Mutating a nanobody against Q9FT69

A leucine in a loop of the target, the protein with UniProt accession Q9FT69, lay where all three CDRs of the starting nanobody converged. Nearby, CDR3 and framework residues covered a helical surface. Structures and binding changes alike came from computation, and none was checked by experiment.

Target sequence: LSTWVAHKDCLVLAATGSGKSLCFQIPALLTGKVVVVISPLISLMHDQCLKLSRHKVSACFLGSGQLDNCIEEKAMQGMYQIIYVCPETVVRLIKPLQKLAKTHGIALFAIDEAHCVSKWGHDFRPHYRKLSVLRENFCASNLEFLEYDVPIMALTATATVNVQEDILESLHLSKET

Starting nanobody: QLQLVETGGGLVKPGGSLRLSCVVSGFTFSHYAMAWVRQAPGKELEWVSGISPSGGRIYYKDSVKGRFTISTDNAKNTLYLQMSSLKPEDTAVYYCARYSKDWTNTMFDYWGQGTQVTVSS

Co-folded model of the target and the binder:
């Protein structure tokens, strides 16, 4: 958890129900910056937003399953501390998210259910393999207003060594930690 | 004045069907997206299905897709959930909820009282 304070990527392995989502929610609350969470399922995004709403944390999700056309515009204006987004939608939103990073700051990208990148896992989802684009588009060498690369936090409840290695490789995450 | 009232719950055997209704008053029903949210004993709230104000966009939790159908009747200000092929894991209190317009304070700004659905052999 101290890894995001040091501006480094990390892989979080935590059992379902162990408070895994707090790993990305606390940075949003502590920094006042936006946290963007990639999630594979509409129902997961709904449930997370509902939970955060009950704790008075402003949150939304973007992408297929969103019933209100205005939410995306409000999210890009910085109205939500935590933005859940499906993998295919985040790729479409790279440029708006770069603007959001400039105007409000993005504390980190959280890739929930990160095992979905791996063909060796039980829940492979091809759009997850495109998420390496986050590293490429939110690094300090490519965006002059960034002092540090925006950290990427990958989270999963279940991952064998092979799946863990595939996550690190596919998402271009730091390897020597 | 603003009310959401659910009816239609009950006890049903596995494989059975129920139709939940949510009659609304106190707001322009056709201007708001609506959802069904359930809570099983000892569990957290779980989103089940949502429908856009026009009815043109409809989404379901994967575990109920193909078994449940959400719909609206704007003339009657009523939201429905047709449930078929019910399973014991569908046992829960089912709430009708209205999506708020901007989600900055809350995702659902009004809730019904809930109706109990029990699926048991």

That leucine was target L67. Numbering runs sequentially along each chain rather than by an antibody scheme, and residues belong to the nanobody unless marked as the target's.

Variant 1. With A33H+N105R, predicted binding stayed about level with the starting design. In CDR1, H33 kept alanine's contact with target L67 and also reached target D68, while Y59 lost target I42. CDR3 position 105 only grazed target S53 with either side chain. Neither mutation was kept.

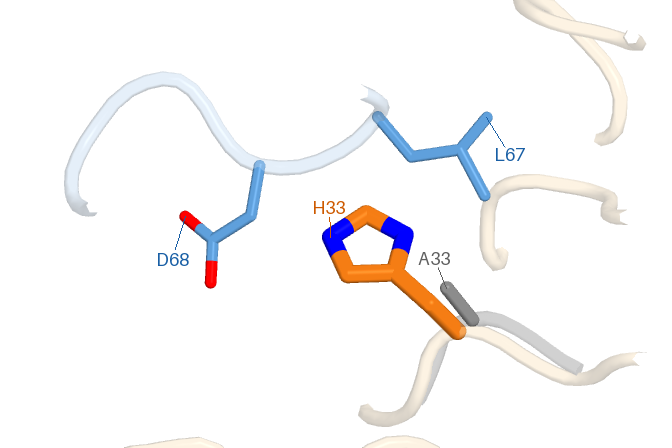
A33H beside target L67 and D68, with the old side chain gray, the new one orange and target residues blue. Here and below, any dashes link polar atoms that lie close in one sampled model; the text follows the consensus of the predictions, so the two can differ.

Variant 2. For S52I+K101H, the computed verdict was a severely impaired binder. S52 in CDR2 had brushed target L67, and the backbone of K101 in CDR3 had hydrogen-bonded to target K74. The variant could not be placed reliably on the target, leaving the cause unresolved, and was discarded.

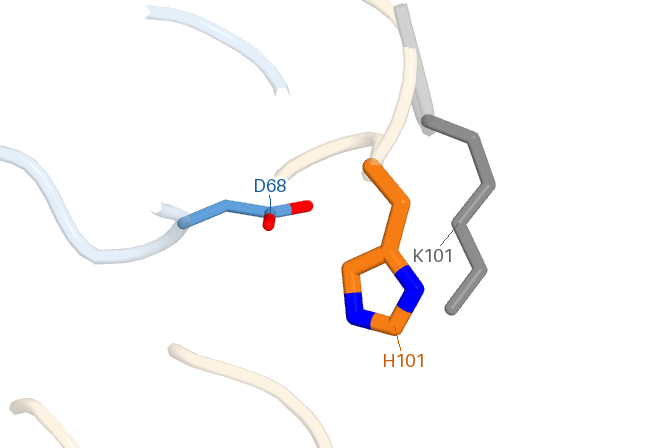
K101H shown with target D68.

Variant 3. M107N gave a large predicted loss against the current lead and was dropped. This CDR3 methionine had rested against target H46, C49 and L50, its backbone hydrogen-bonded to target S53. With asparagine, no dependable complex emerged. A shorter, polar side chain probably could not cover this largely nonpolar patch.

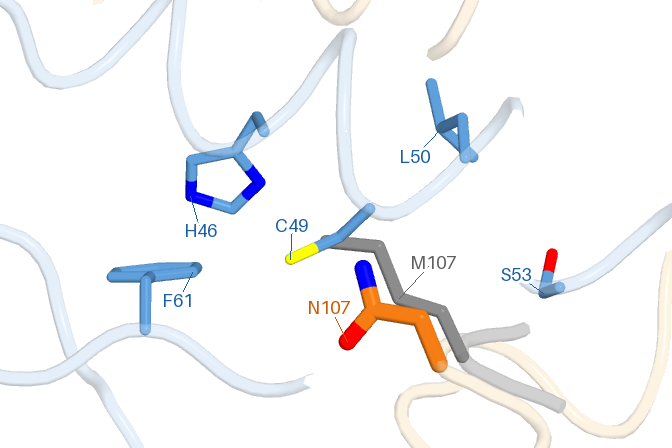
M107N among target H46, C49, L50, S53 and F61.

Variant 4. With H31W+N105K, predicted binding improved, making this the current lead. The contacts did not explain why: CDR1 position 31 had no stable partner before or after, and K105 skimmed target S53 just as asparagine had.

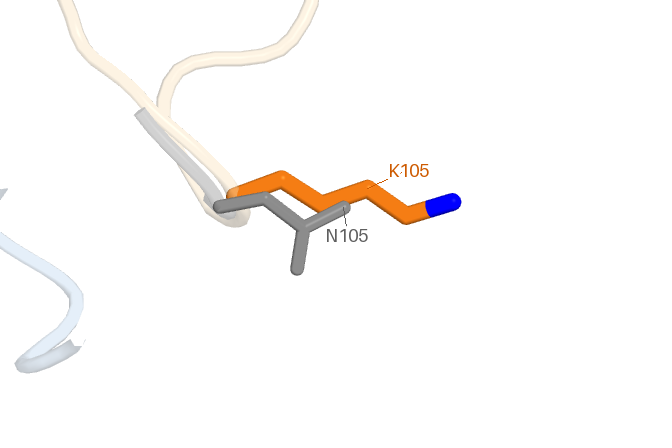
N105K, with no target residue near enough to draw.

Variant 5. I51L+M107Y was judged a weaker binder in prediction and was not retained. CDR2 position 51 stayed at the fringe of target L67. Y107 preserved methionine's contacts and added a hydrogen bond to target H46, while S52 and Y59 gained packing. However, W47 and T106 lost their hydrogen bonds to target H46 and S53, respectively, and L45 lost target R54. The bulkier ring may have displaced its neighbours, though its effect was not isolated.

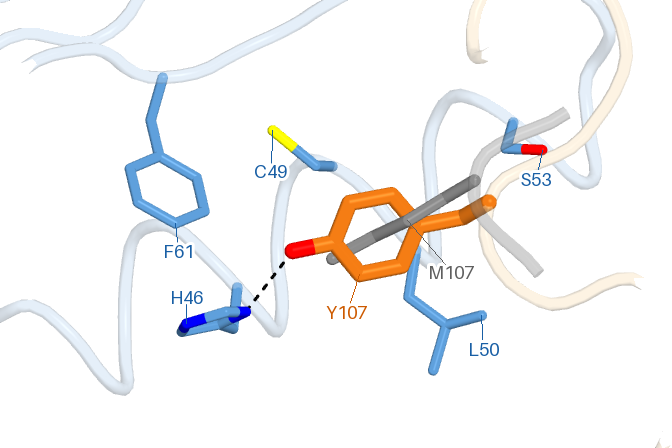
M107Y among target H46, C49, L50, S53 and F61.

Variant 6. W31S+A33N+G50T+K105R produced a predicted gain, and all four mutations were carried forward. In CDR2, T50 settled against target L67, which glycine had hardly reached, and N33 maintained alanine's contact there. Neither S31 nor R105 engaged the target steadily. Fuller packing around the leucine may have outweighed the loss of hydrogen bonds from W47 and R57, but no single mutation could be credited.

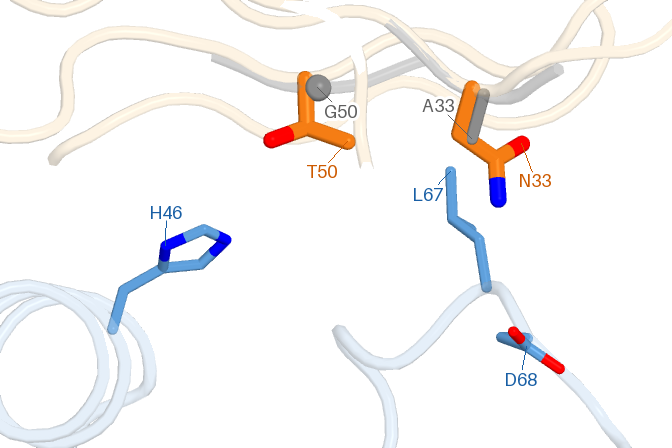
A33N+G50T beside target H46, L67 and D68.

Variant 7. With A35G+T50S, predicted binding was essentially unchanged, and the current lead stood. CDR1 position 35 lacked a lasting contact either way. Without threonine's methyl group, S50 only brushed target H46 and L67, while R57 gained a possibly compensating hydrogen bond to the backbone of target L67.

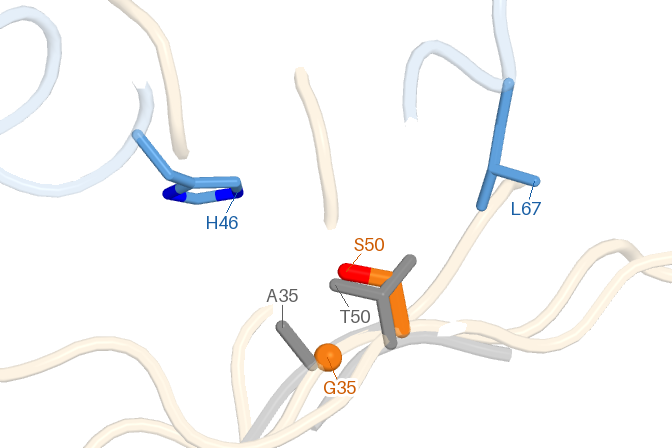
A35G+T50S with target H46 and L67.

Variant 8. For N33Q+T50S, the computed verdict was an impaired binder, which was set aside. The longer Q33 still touched target L67, now hydrogen-bonded to its backbone and reached target D68. S50 again loosened its hold on the leucine. Because T50S had been tolerated in variant 7, suspicion fell on glutamine or the pairing, although the added contacts did not explain the loss.

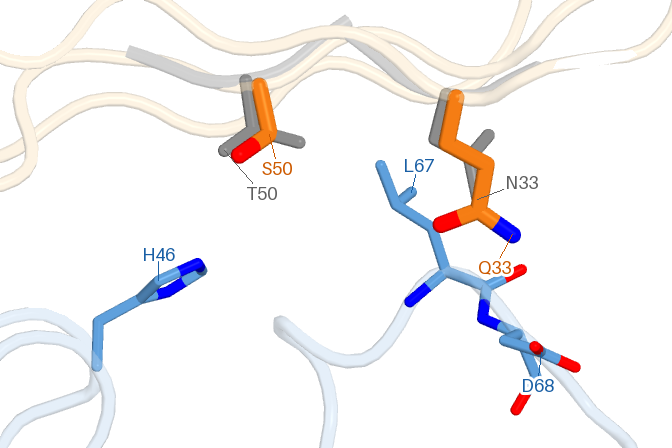
N33Q+T50S beside target H46, L67 and D68.

Variant 9. K61R resulted in predicted parity with the current lead and was not adopted. This framework lysine had only grazed target S43 and D47, whereas arginine lay against the first and formed a salt bridge with the second. Meanwhile, E46 came near the like-charged target D47, and Y99 lost its packing against target H46, perhaps cancelling the benefit.

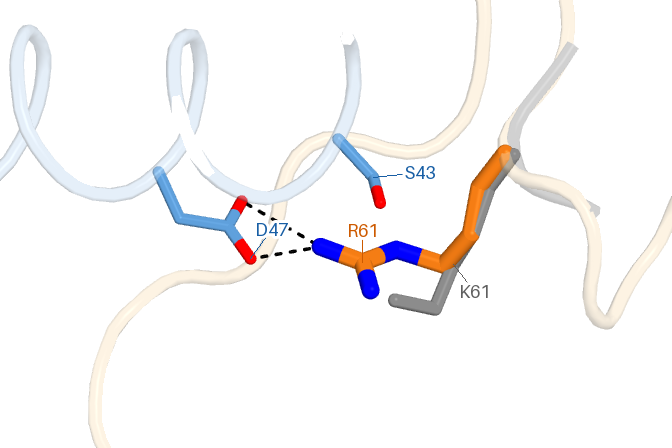
K61R beside target S43 and D47.

Variant 10. With S52N+K61R, predicted binding improved slightly, and the pair joined the current lead. R61 repeated its contacts, and E46 again approached target D47, but Y99 kept its packing. Comparison with variant 9 suggested a small contribution from N52, perhaps indirect, since it touched target L67 as lightly as serine had.

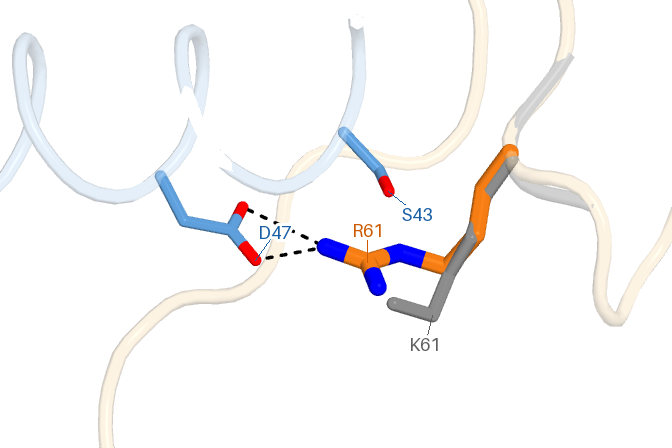
K61R shown with target S43 and D47.

Variant 11. R105K was computed to be an equivalent binder, so R105 stayed. Lysine skimmed target S53, where arginine had no steady partner. R57 and Y59 gained hydrogen bonds to the backbone of target S64, and E46 drew away from target D47, without evident benefit. Either positive side chain seemed acceptable at this peripheral position.

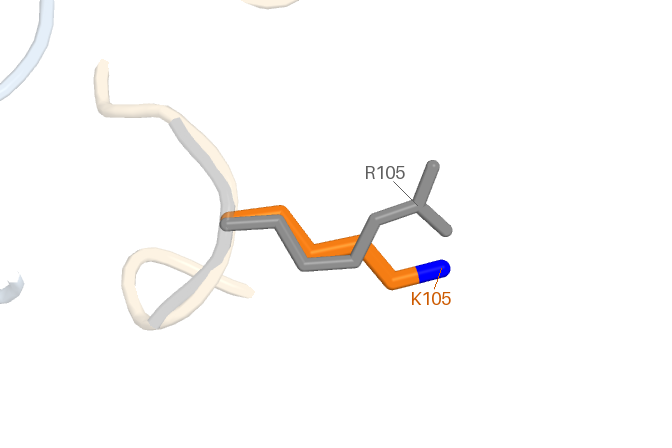
R105K, with no target residue within drawing range.

Variant 12. D102E+T106N brought a predicted loss and was rejected. In CDR3, neither acidic residue at 102 held a stable contact. T106 had hydrogen-bonded to target S53, whereas N106 merely brushed target S53 and K56. Losing that hydroxyl's bond was a plausible cause, though the mutations were not tested separately.

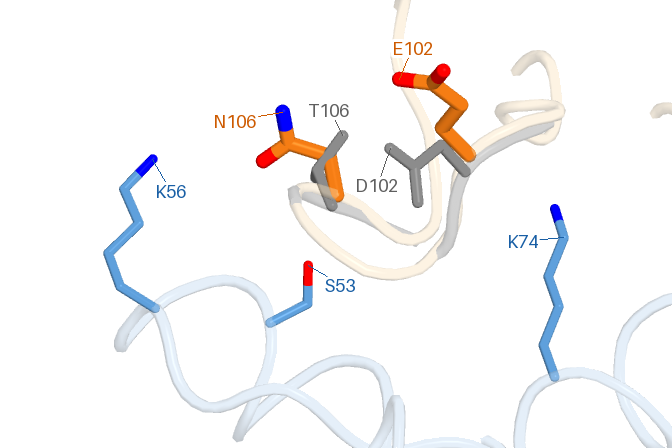
D102E+T106N with target S53, K56 and K74.

Variant 13. With T50D+N52S+R61K, predicted binding deteriorated, and the current lead remained. D50 stayed against target L67 and gained a hydrogen bond to target H46, position 52 remained marginal, and K61 gave up the salt bridge. Although R57 and Y59 added hydrogen bonds, W47 lost packing with target I42 and M107 with target H46. Placing a charge against leucine may have been costly, since carboxylates favor water.

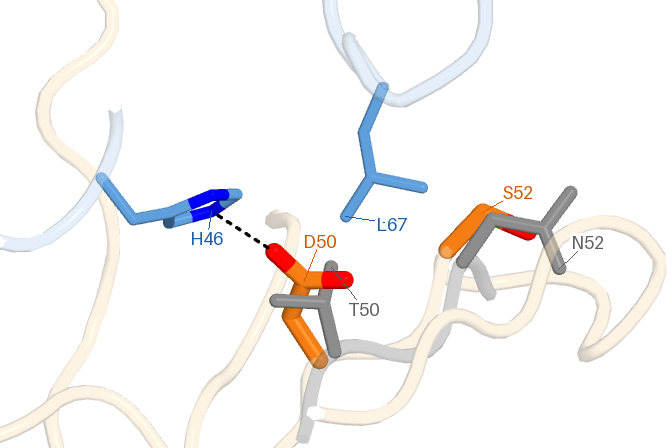
T50D+N52S beside target H46 and L67.

Variant 14. For T50S+N52S+R105K, the predicted verdict was a comparable binder, and nothing was carried forward. S50 eased off target L67, position 52 still only grazed it, and position 105 stayed disengaged. As in variant 7, R57 gained a hydrogen bond to that leucine's backbone, possibly offsetting the lighter packing.

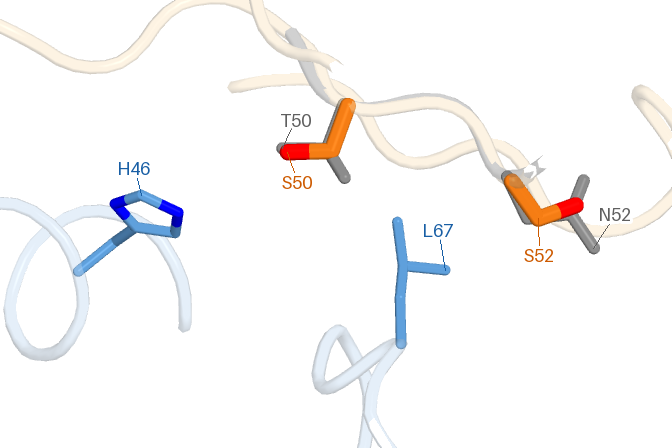
T50S+N52S beside target H46 and L67.

The best design overall was variant 10, which differed from the start by H31S+A33N+G50T+S52N+K61R+N105R. It was predicted to bind far better than the starting nanobody, with moderate confidence in its modelled interface.

Final nanobody: QLQLVETGGGLVKPGGSLRLSCVVSGFTFSSYNMAWVRQAPGKELEWVSTINPSGGRIYYRDSVKGRFTISTDNAKNTLYLQMSSLKPEDTAVYYCARYSKDWTRTMFDYWGQGTQVTVSS

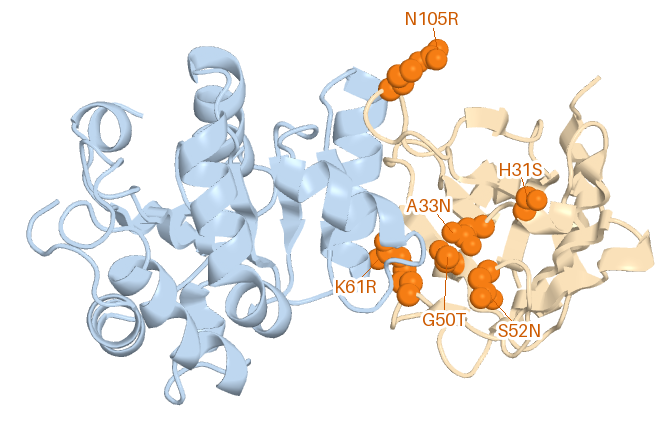
The final complex, with the target pale blue, the binder pale orange and side chains that differ from the start as orange spheres.

On the helical surface, the predictions favor methionine at 107 against target H46, C49 and L50, with hydroxyl-bearing Y99 and T106 bonding to target H46 and S53. Large hydrophobic residues, never varied here, supply much of the remaining contact: L45, F108 and W111 around target L50, W47 against target I42, S43 and H46, and W103 against target C60, F61, I71 and Y80.

Around target L67, the predictions favor compact, neutral side chains alongside R57 and Y59: asparagine at 33, threonine or serine at 50, and asparagine or serine at 52. Arginine at 61 can pair with target D47 but offers no predicted gain alone, and position 105 accepts arginine or lysine. The clearest thing to avoid is asparagine at 107. Y107, Q33, D50, N106, I52 and H101 also deserve caution, though each appeared only in combination. An extra hydrogen bond is no guarantee of better predicted binding, particularly when neighbouring contacts are lost.